# Antibody variants against a DNA-binding protein

The target is a DNA-binding protein: MKHDNDNGPRLLGRREAAAYCGIAESTFSMWVATMKMPRPIAGTRKWDKRAIDSRLDELSGLGTNDNEDPYEKWMRENAGSA

The starting antibody Fv, numbered sequentially along each chain: VH: EVQLVQSGAEVKKPGESLKISCKGSGYTFTEYWIGWVRQMPGKGLEWMGIIDPDDSETRYSPSFQGQVTISADKSITTAYLQWSSLKASDTAMYYCARGAMIKGKLEAYWGQGTLVTVSS VL: DIVMTQTPLSSPVTLGQPASISCRSSQSVNFLGRYDDLSWLQQRPGQPPRLLIYKASNRASGVPDRFSGSGAGTDFTLKISRVEAEDVGVYYCMQTLQLPMTFGGGTKVEIK

Backbone model:
């Protein structure tokens, strides 16, 4: 089980990144290959946890709005898409 | 500007080997997967596989697994598609392509195509 | 593998009239209940394919607003509101939900 504190690792290997997301490694790899997850930092095969969080926030509709339901915020920000 | 420039047309005989290329420019080559697509004469598009040029991780369509080799040389920003022994049924147009999700928008770039003709 | 089926195979259309192309997938291409991972490509005669639509309904950069995509789950439509001469070509749907990525068989749009 990973440490989840302020000093926990920011850079995650593939196994750790998949575990962080709660999905199988094969699923994580497929999501990277199909552009659903960010790519690793070039030359390292490590994923920035902040980049993963940003992508998950987009998928969940989470944002920086303190009082707005994250799903409602996501819907509002994407309302203009054709 | 982002460009994918493919090697020129090839005329080959069955049994010969071949390696065609796709050179990327105008972007950081190792940041994006490169895909290969086959189009047989008068037919539709077929996804062959993709490669991560940073570490050469490769995924093939089951229809092409073991039939071709996808590779990359990041030092010259080039991806490759290779046959060890060509068949007449390999006659087709071959495209490389790169896609990326940038600020929520999908950007896609395609090479101009490489026509491979295999005949006796 | 997800099988993509397009209809019609050919769509002759009069200049300035609409065209409609259907794509059906053998299973849902919806990603986590958030969007459908379905793209549309245009291939003009003698040219490589070009991205028109992604995530079922989003126009790619530089694509005219006469192109629109709709649908969800397994049933998708590309519409051209007023066909122009430059729209002649073959249109493909493509799912990118999972590997292998797969294409529909293509629909040829031509001027009659």

All structures and binding changes described here are computed predictions, not laboratory observations.

1. Does a variant with heavy Thr30 to Glu, Tyr32 to Lys and Trp33 to Val retain, exceed or fall short of the starting design's binding? It is predicted to retain it. Heavy position 30 keeps its backbone hydrogen bond to target Arg39. Heavy Val33 loses tryptophan's contact with target Ala33, while heavy Lys32 reaches target Ala82, so the changes may cancel. The starting design remains the baseline.

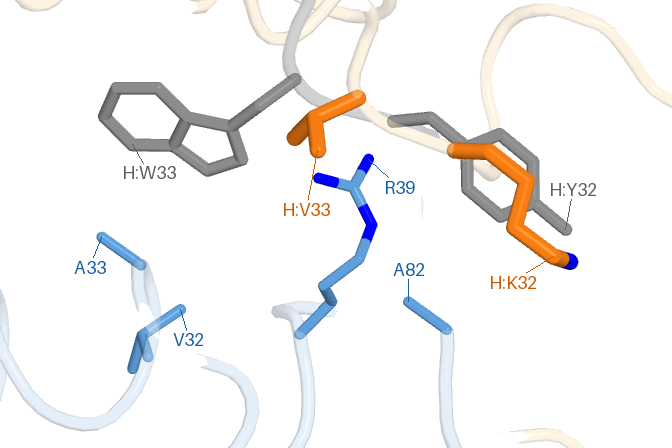
Heavy Trp33 to Val and Tyr32 to Lys, with old side chains gray, new ones orange, and target Val32, Ala33, Arg39 and Ala82 blue. Only one of the repeated predictions is pictured each time, with dashes for its possible hydrogen bonds; a bond that most other predictions lack is treated as absent in the text.

2. If heavy Trp33 to Asn and light Met101 to Phe go into the binder, is the complex more or less stable? More stable, by prediction. Heavy Asn33 trades packing against target Ala33 for a hydrogen bond to target Arg39. Light Phe101 lies against target Thr34, as methionine does, but offers a more rigid surface. Either mutation could supply the gain, and both enter the baseline.

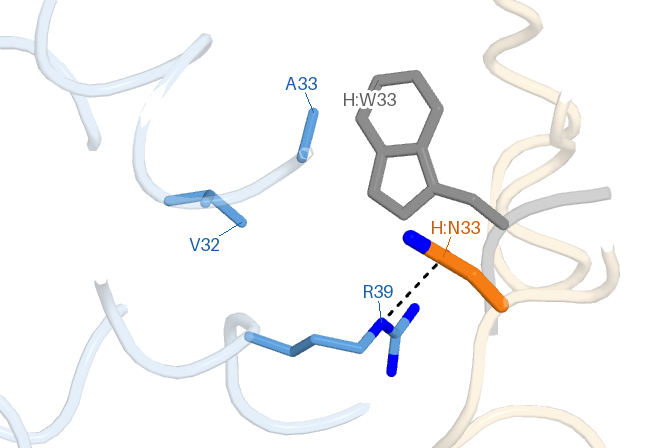
Heavy Trp33 to Asn, with target Val32, Ala33 and Arg39.

3. What happens to binding with heavy Asn33 to Glu, heavy Lys105 to Gln and light Phe31 to Trp? It is expected to go down. Heavy Glu33 forms a salt bridge with target Arg39, light Trp31 still meets target Trp31, Lys36 and Leu59, and heavy position 105 has no lasting contact either way. These contacts do not explain the loss. The baseline stands.

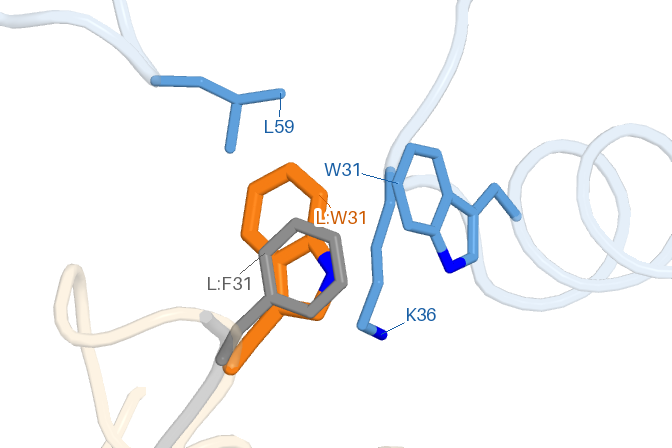
Light Phe31 to Trp, with target Trp31, Lys36 and Leu59.

4. Suppose the baseline acquires heavy Asp54 to Ala, heavy Glu57 to Gln and light Phe31 to His: which way does binding move? Sharply downward, the model predicts. The variant cannot be placed reliably, so only the old contacts offer clues. Heavy Asp54 touches target Ala42 and hydrogen-bonds to the target's Gly43 backbone, heavy Glu57 pairs with target Arg14, and light Phe31 rests against target Trp31, Lys36 and Leu59. Any of these could suffer, and none of the mutations is kept.

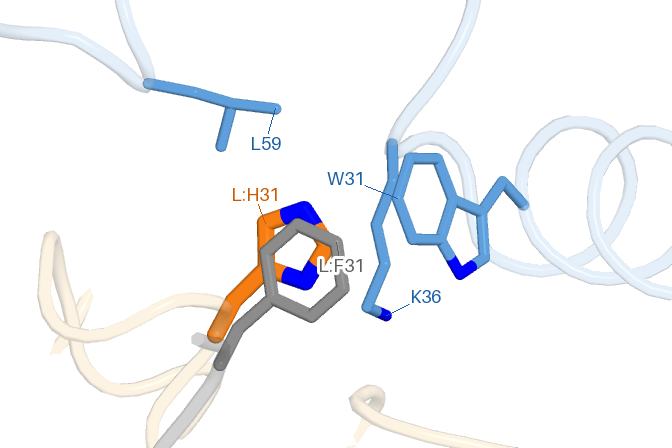
Light Phe31 to His, laid onto the baseline's pose, with target Trp31, Lys36 and Leu59.

5. Is a variant with heavy Met101 to Phe, heavy Ala108 to Leu and light Leu97 to Gly a stronger or weaker candidate? Stronger, in the model. Heavy Phe101 settles against target Met35, a hydrophobic partner that the old methionine only grazes. Light Gly97 preserves the backbone hydrogen bond to target Lys36, and heavy position 108 makes no consistent contact. The new packing is a plausible cause, though it is not tested alone. All three mutations carry forward.

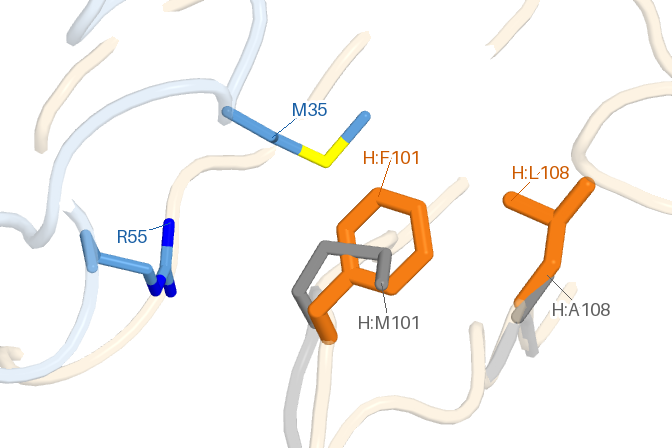
Heavy Met101 to Phe and Ala108 to Leu, with target Met35 and Arg55 and the old binder laid onto the new pose.

6. Which binds more tightly, the baseline or a variant with heavy Glu57 to Asp and light Gly97 to Ile? The baseline is predicted to, and it stays. Heavy Asp57 loses the salt bridge to target Arg14, perhaps because it is shorter, and heavy Arg59 leaves target Ala33. Light Ile97 touches target Lys36 but lacks the backbone hydrogen bond that both leucine and glycine make. Either mutation could be responsible.

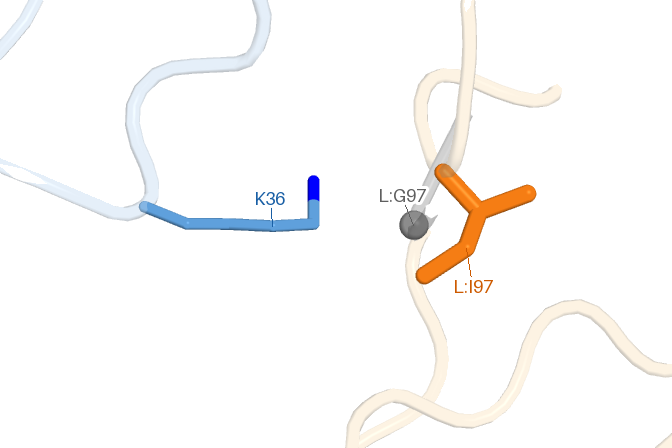
Light Gly97 to Ile, with target Lys36.

7. Does the light Leu99 to Tyr variant match, exceed or fall short of the baseline? Its computed binding falls far short. Leucine fits against target Met30 and Thr34. Tyrosine keeps the first contact but exchanges the second for packing and a backbone hydrogen bond at target Ala33. The aliphatic fit against target Thr34 seems worth more than the added bond, and leucine stays.

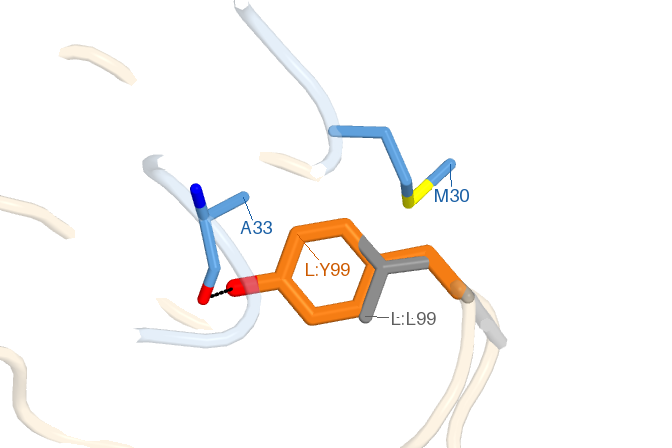
Light Leu99 to Tyr, with target Met30 and Ala33 and the old binder laid onto the new pose.

8. If light Phe101 to Ser goes into the binder, is the complex more or less stable? Less stable, as modelled. The small, polar serine loses the ring's contact with target Thr34. New contacts elsewhere, including light Thr96 against that same residue, apparently fail to compensate. Phenylalanine is retained.

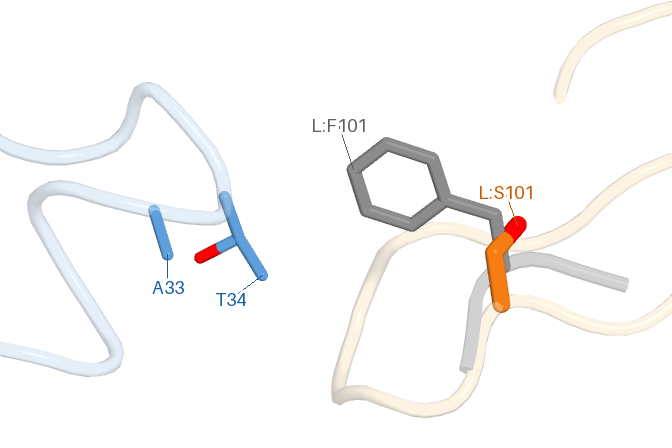
Light Phe101 to Ser, with target Ala33 and Thr34.

9. What happens to binding in the light Arg34 to Gly variant? It is predicted to go up. Arginine lies against target Leu59 and hydrogen-bonds to its backbone, whereas glycine hardly reaches it. The salt bridge from heavy Glu57 to target Arg14 also disappears, so the contacts do not account for the gain. Glycine may let the loop adopt a more comfortable shape. This variant becomes the baseline.

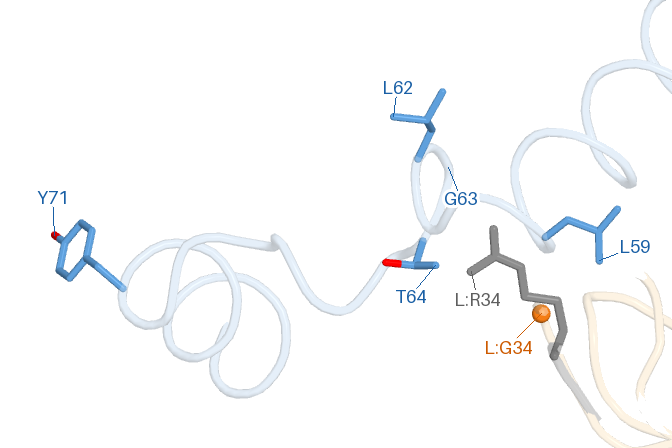
Light Arg34 to Gly, with target Leu59, Leu62, Gly63, Thr64 and Tyr71.

10. Suppose the baseline acquires light Tyr35 to Phe: which way does binding move? Downward, according to the prediction. Both rings contact target Leu59, and phenylalanine also meets target Lys36. The tyrosine hydroxyl seems to matter, although no contact with the target shows why. The baseline keeps tyrosine.

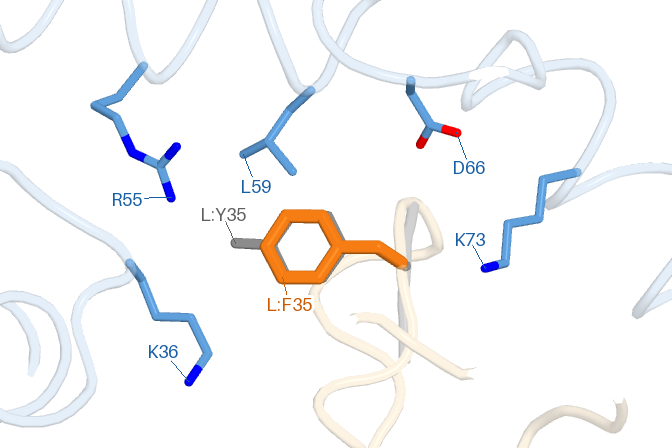
Light Tyr35 to Phe, with target Lys36, Arg55 and Leu59 and the old binder laid onto the new pose.

11. Is the light Gly34 to Met variant a stronger or weaker candidate? Much weaker, by computation. Methionine restores packing against target Leu59, and heavy Glu57 regains its salt bridge to target Arg14. Both methionine and arginine thus touch the target more than glycine yet fare worse, suggesting that a long side chain here carries a cost, perhaps in loop strain. Glycine remains.

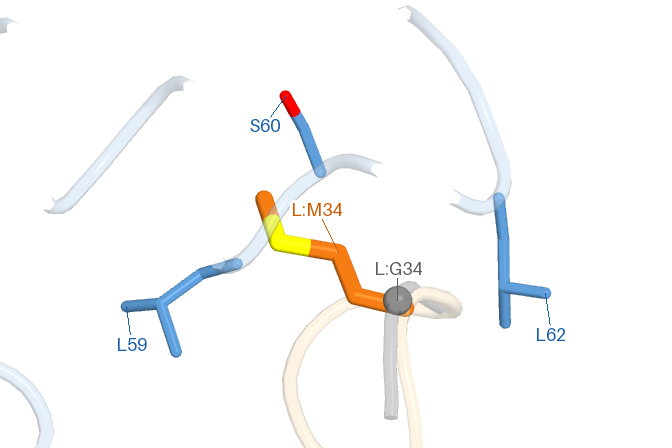
Light Gly34 to Met, with target Leu59, Ser60 and Leu62.

12. Which binds more tightly, the baseline or a variant with heavy Thr30 to Ser and Asn33 to Phe? Neither; their predicted binding looks equivalent. Heavy Ser30 keeps the backbone hydrogen bond to target Arg39. Heavy Phe33 replaces asparagine's hydrogen bond with packing across target Val32, Ala33 and Arg39, which may be an even trade. The baseline is unchanged.

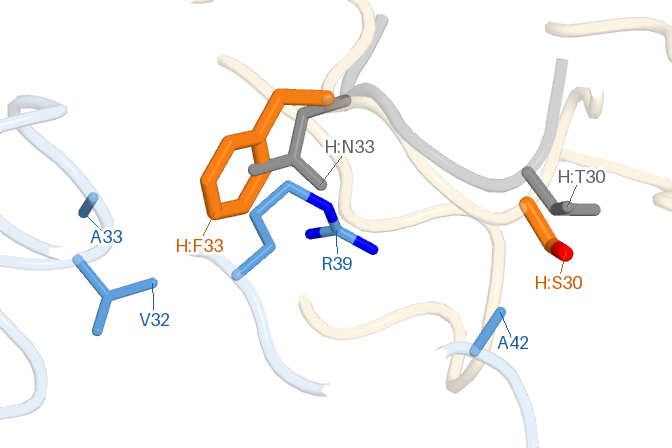
Heavy Asn33 to Phe and Thr30 to Ser, with target Val32, Ala33, Arg39 and Ala42.

13. Does the light Thr96 to Glu variant retain, exceed or fall short of the baseline's binding? It is expected to fall far short. The backbone hydrogen bond to target Lys36 survives, and heavy Glu57 and Arg59 gain contacts, leaving the drop unexplained. One possibility is that a longer, charged side chain fits poorly where light Asp37 already pairs with target Lys36. Threonine stays.

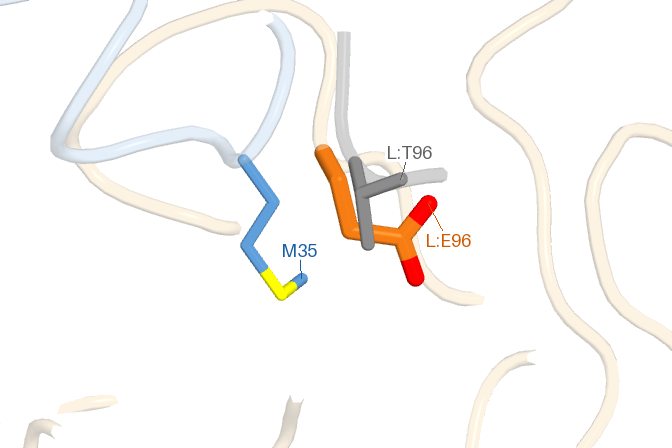
Light Thr96 to Glu, with target Met35.

14. If light Phe31 to Gln and Gln98 to Leu go into the binder, is the complex more or less stable? Far less stable, the model indicates. Light Gln31 only brushes target Lys36 and loses target Trp31 and Leu59, and the antibody shifts position. Light Leu98 gains contact with target Met30. Losing the aromatic ring is the likelier cause, though the mutations are not separated. Neither is kept.

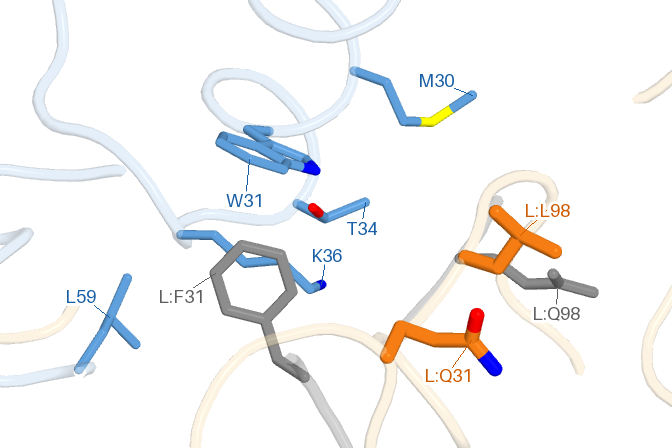
Light Phe31 to Gln and Gln98 to Leu, with target Met30, Trp31, Thr34, Lys36 and Leu59.

15. What happens to binding with heavy Ile50 to Phe, heavy Phe101 to Val and light Phe31 to Val? It is predicted to drop steeply. Heavy Phe50 gains packing against target Ala33 as heavy Arg59 loses it. Heavy Val101 engages target Arg55 instead of Met35, and light Val31 no longer reaches target Trp31. The smaller valines may leave hydrophobic surface uncovered, but the blame cannot be divided. The baseline holds.

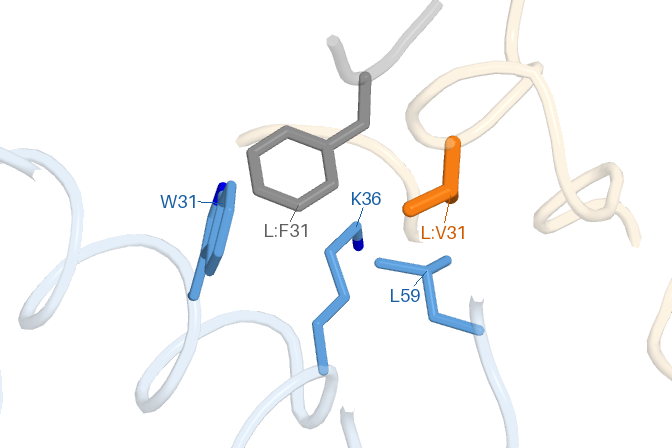
Light Phe31 to Val, with target Trp31, Lys36 and Leu59.

16. Suppose the baseline acquires heavy Thr30 to Ser, heavy Asp52 to Asn and light Phe101 to Tyr: which way does binding move? Far downward, as computed. The antibody repositions, heavy Ser30 loses its hold on target Arg39, and heavy Asn52 offers that arginine a hydrogen bond in place of a salt bridge. Light Tyr101 still touches target Thr34. Since the serine is tolerated in variant 12, the lost charge or the added ring hydroxyl is more suspect. None of these mutations carries forward.

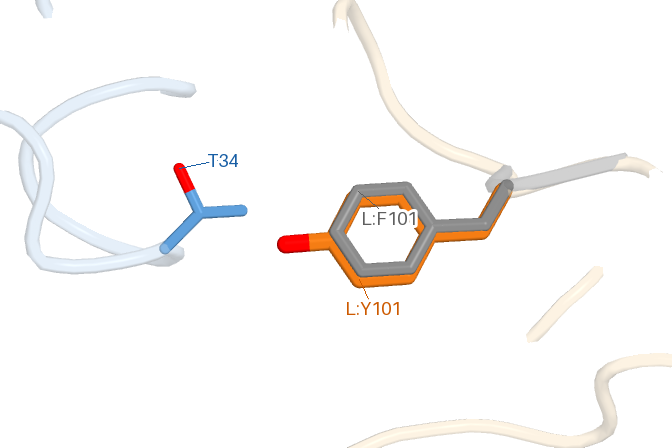
Light Phe101 to Tyr, with target Thr34 and the old binder laid onto the new pose.

The best design overall is variant 9, predicted to bind far better than the start, with moderate confidence in its modelled interface. It carries heavy Trp33 to Asn, Met101 to Phe and Ala108 to Leu, together with light Arg34 to Gly, Leu97 to Gly and Met101 to Phe.

Its sequence: VH: EVQLVQSGAEVKKPGESLKISCKGSGYTFTEYNIGWVRQMPGKGLEWMGIIDPDDSETRYSPSFQGQVTISADKSITTAYLQWSSLKASDTAMYYCARGAFIKGKLELYWGQGTLVTVSS VL: DIVMTQTPLSSPVTLGQPASISCRSSQSVNFLGGYDDLSWLQQRPGQPPRLLIYKASNRASGVPDRFSGSGAGTDFTLKISRVEAEDVGVYYCMQTGQLPFTFGGGTKVEIK

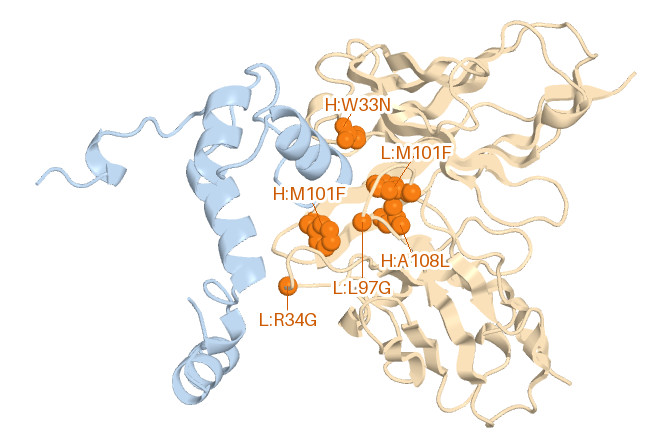
The whole final complex, with the target pale blue, the binder pale orange and side chains that differ from the start as orange spheres.

Against this target, the predictions favor well-fitted hydrophobic side chains: light Phe31 against target Trp31, Lys36 and Leu59, light Tyr35 against target Leu59, light Leu99 and Phe101 around target Thr34, and heavy Phe101 and Leu106 against target Met35. Single mutations support light Tyr35, Leu99 and Phe101. Every variant replacing light Phe31 fares worse, though each also changes something else.

The favored design also gives the target's basic residues acidic partners: heavy Asp52 for target Arg39, heavy Asp55 for target Arg45 and light Asp37 for target Lys36. Backbone hydrogen bonds run from heavy positions 30 and 31 to target Arg39, and from light positions 96 and 97 to target Lys36. Heavy position 33 appears to accept either asparagine or phenylalanine, while light position 34 does best with glycine.

In the light chain, the predictions argue against long side chains at 34, phenylalanine at 35, glutamate at 96, tyrosine at 99 and serine at 101. Added contacts alone are a poor guide, since several variants gain them and still lose predicted binding.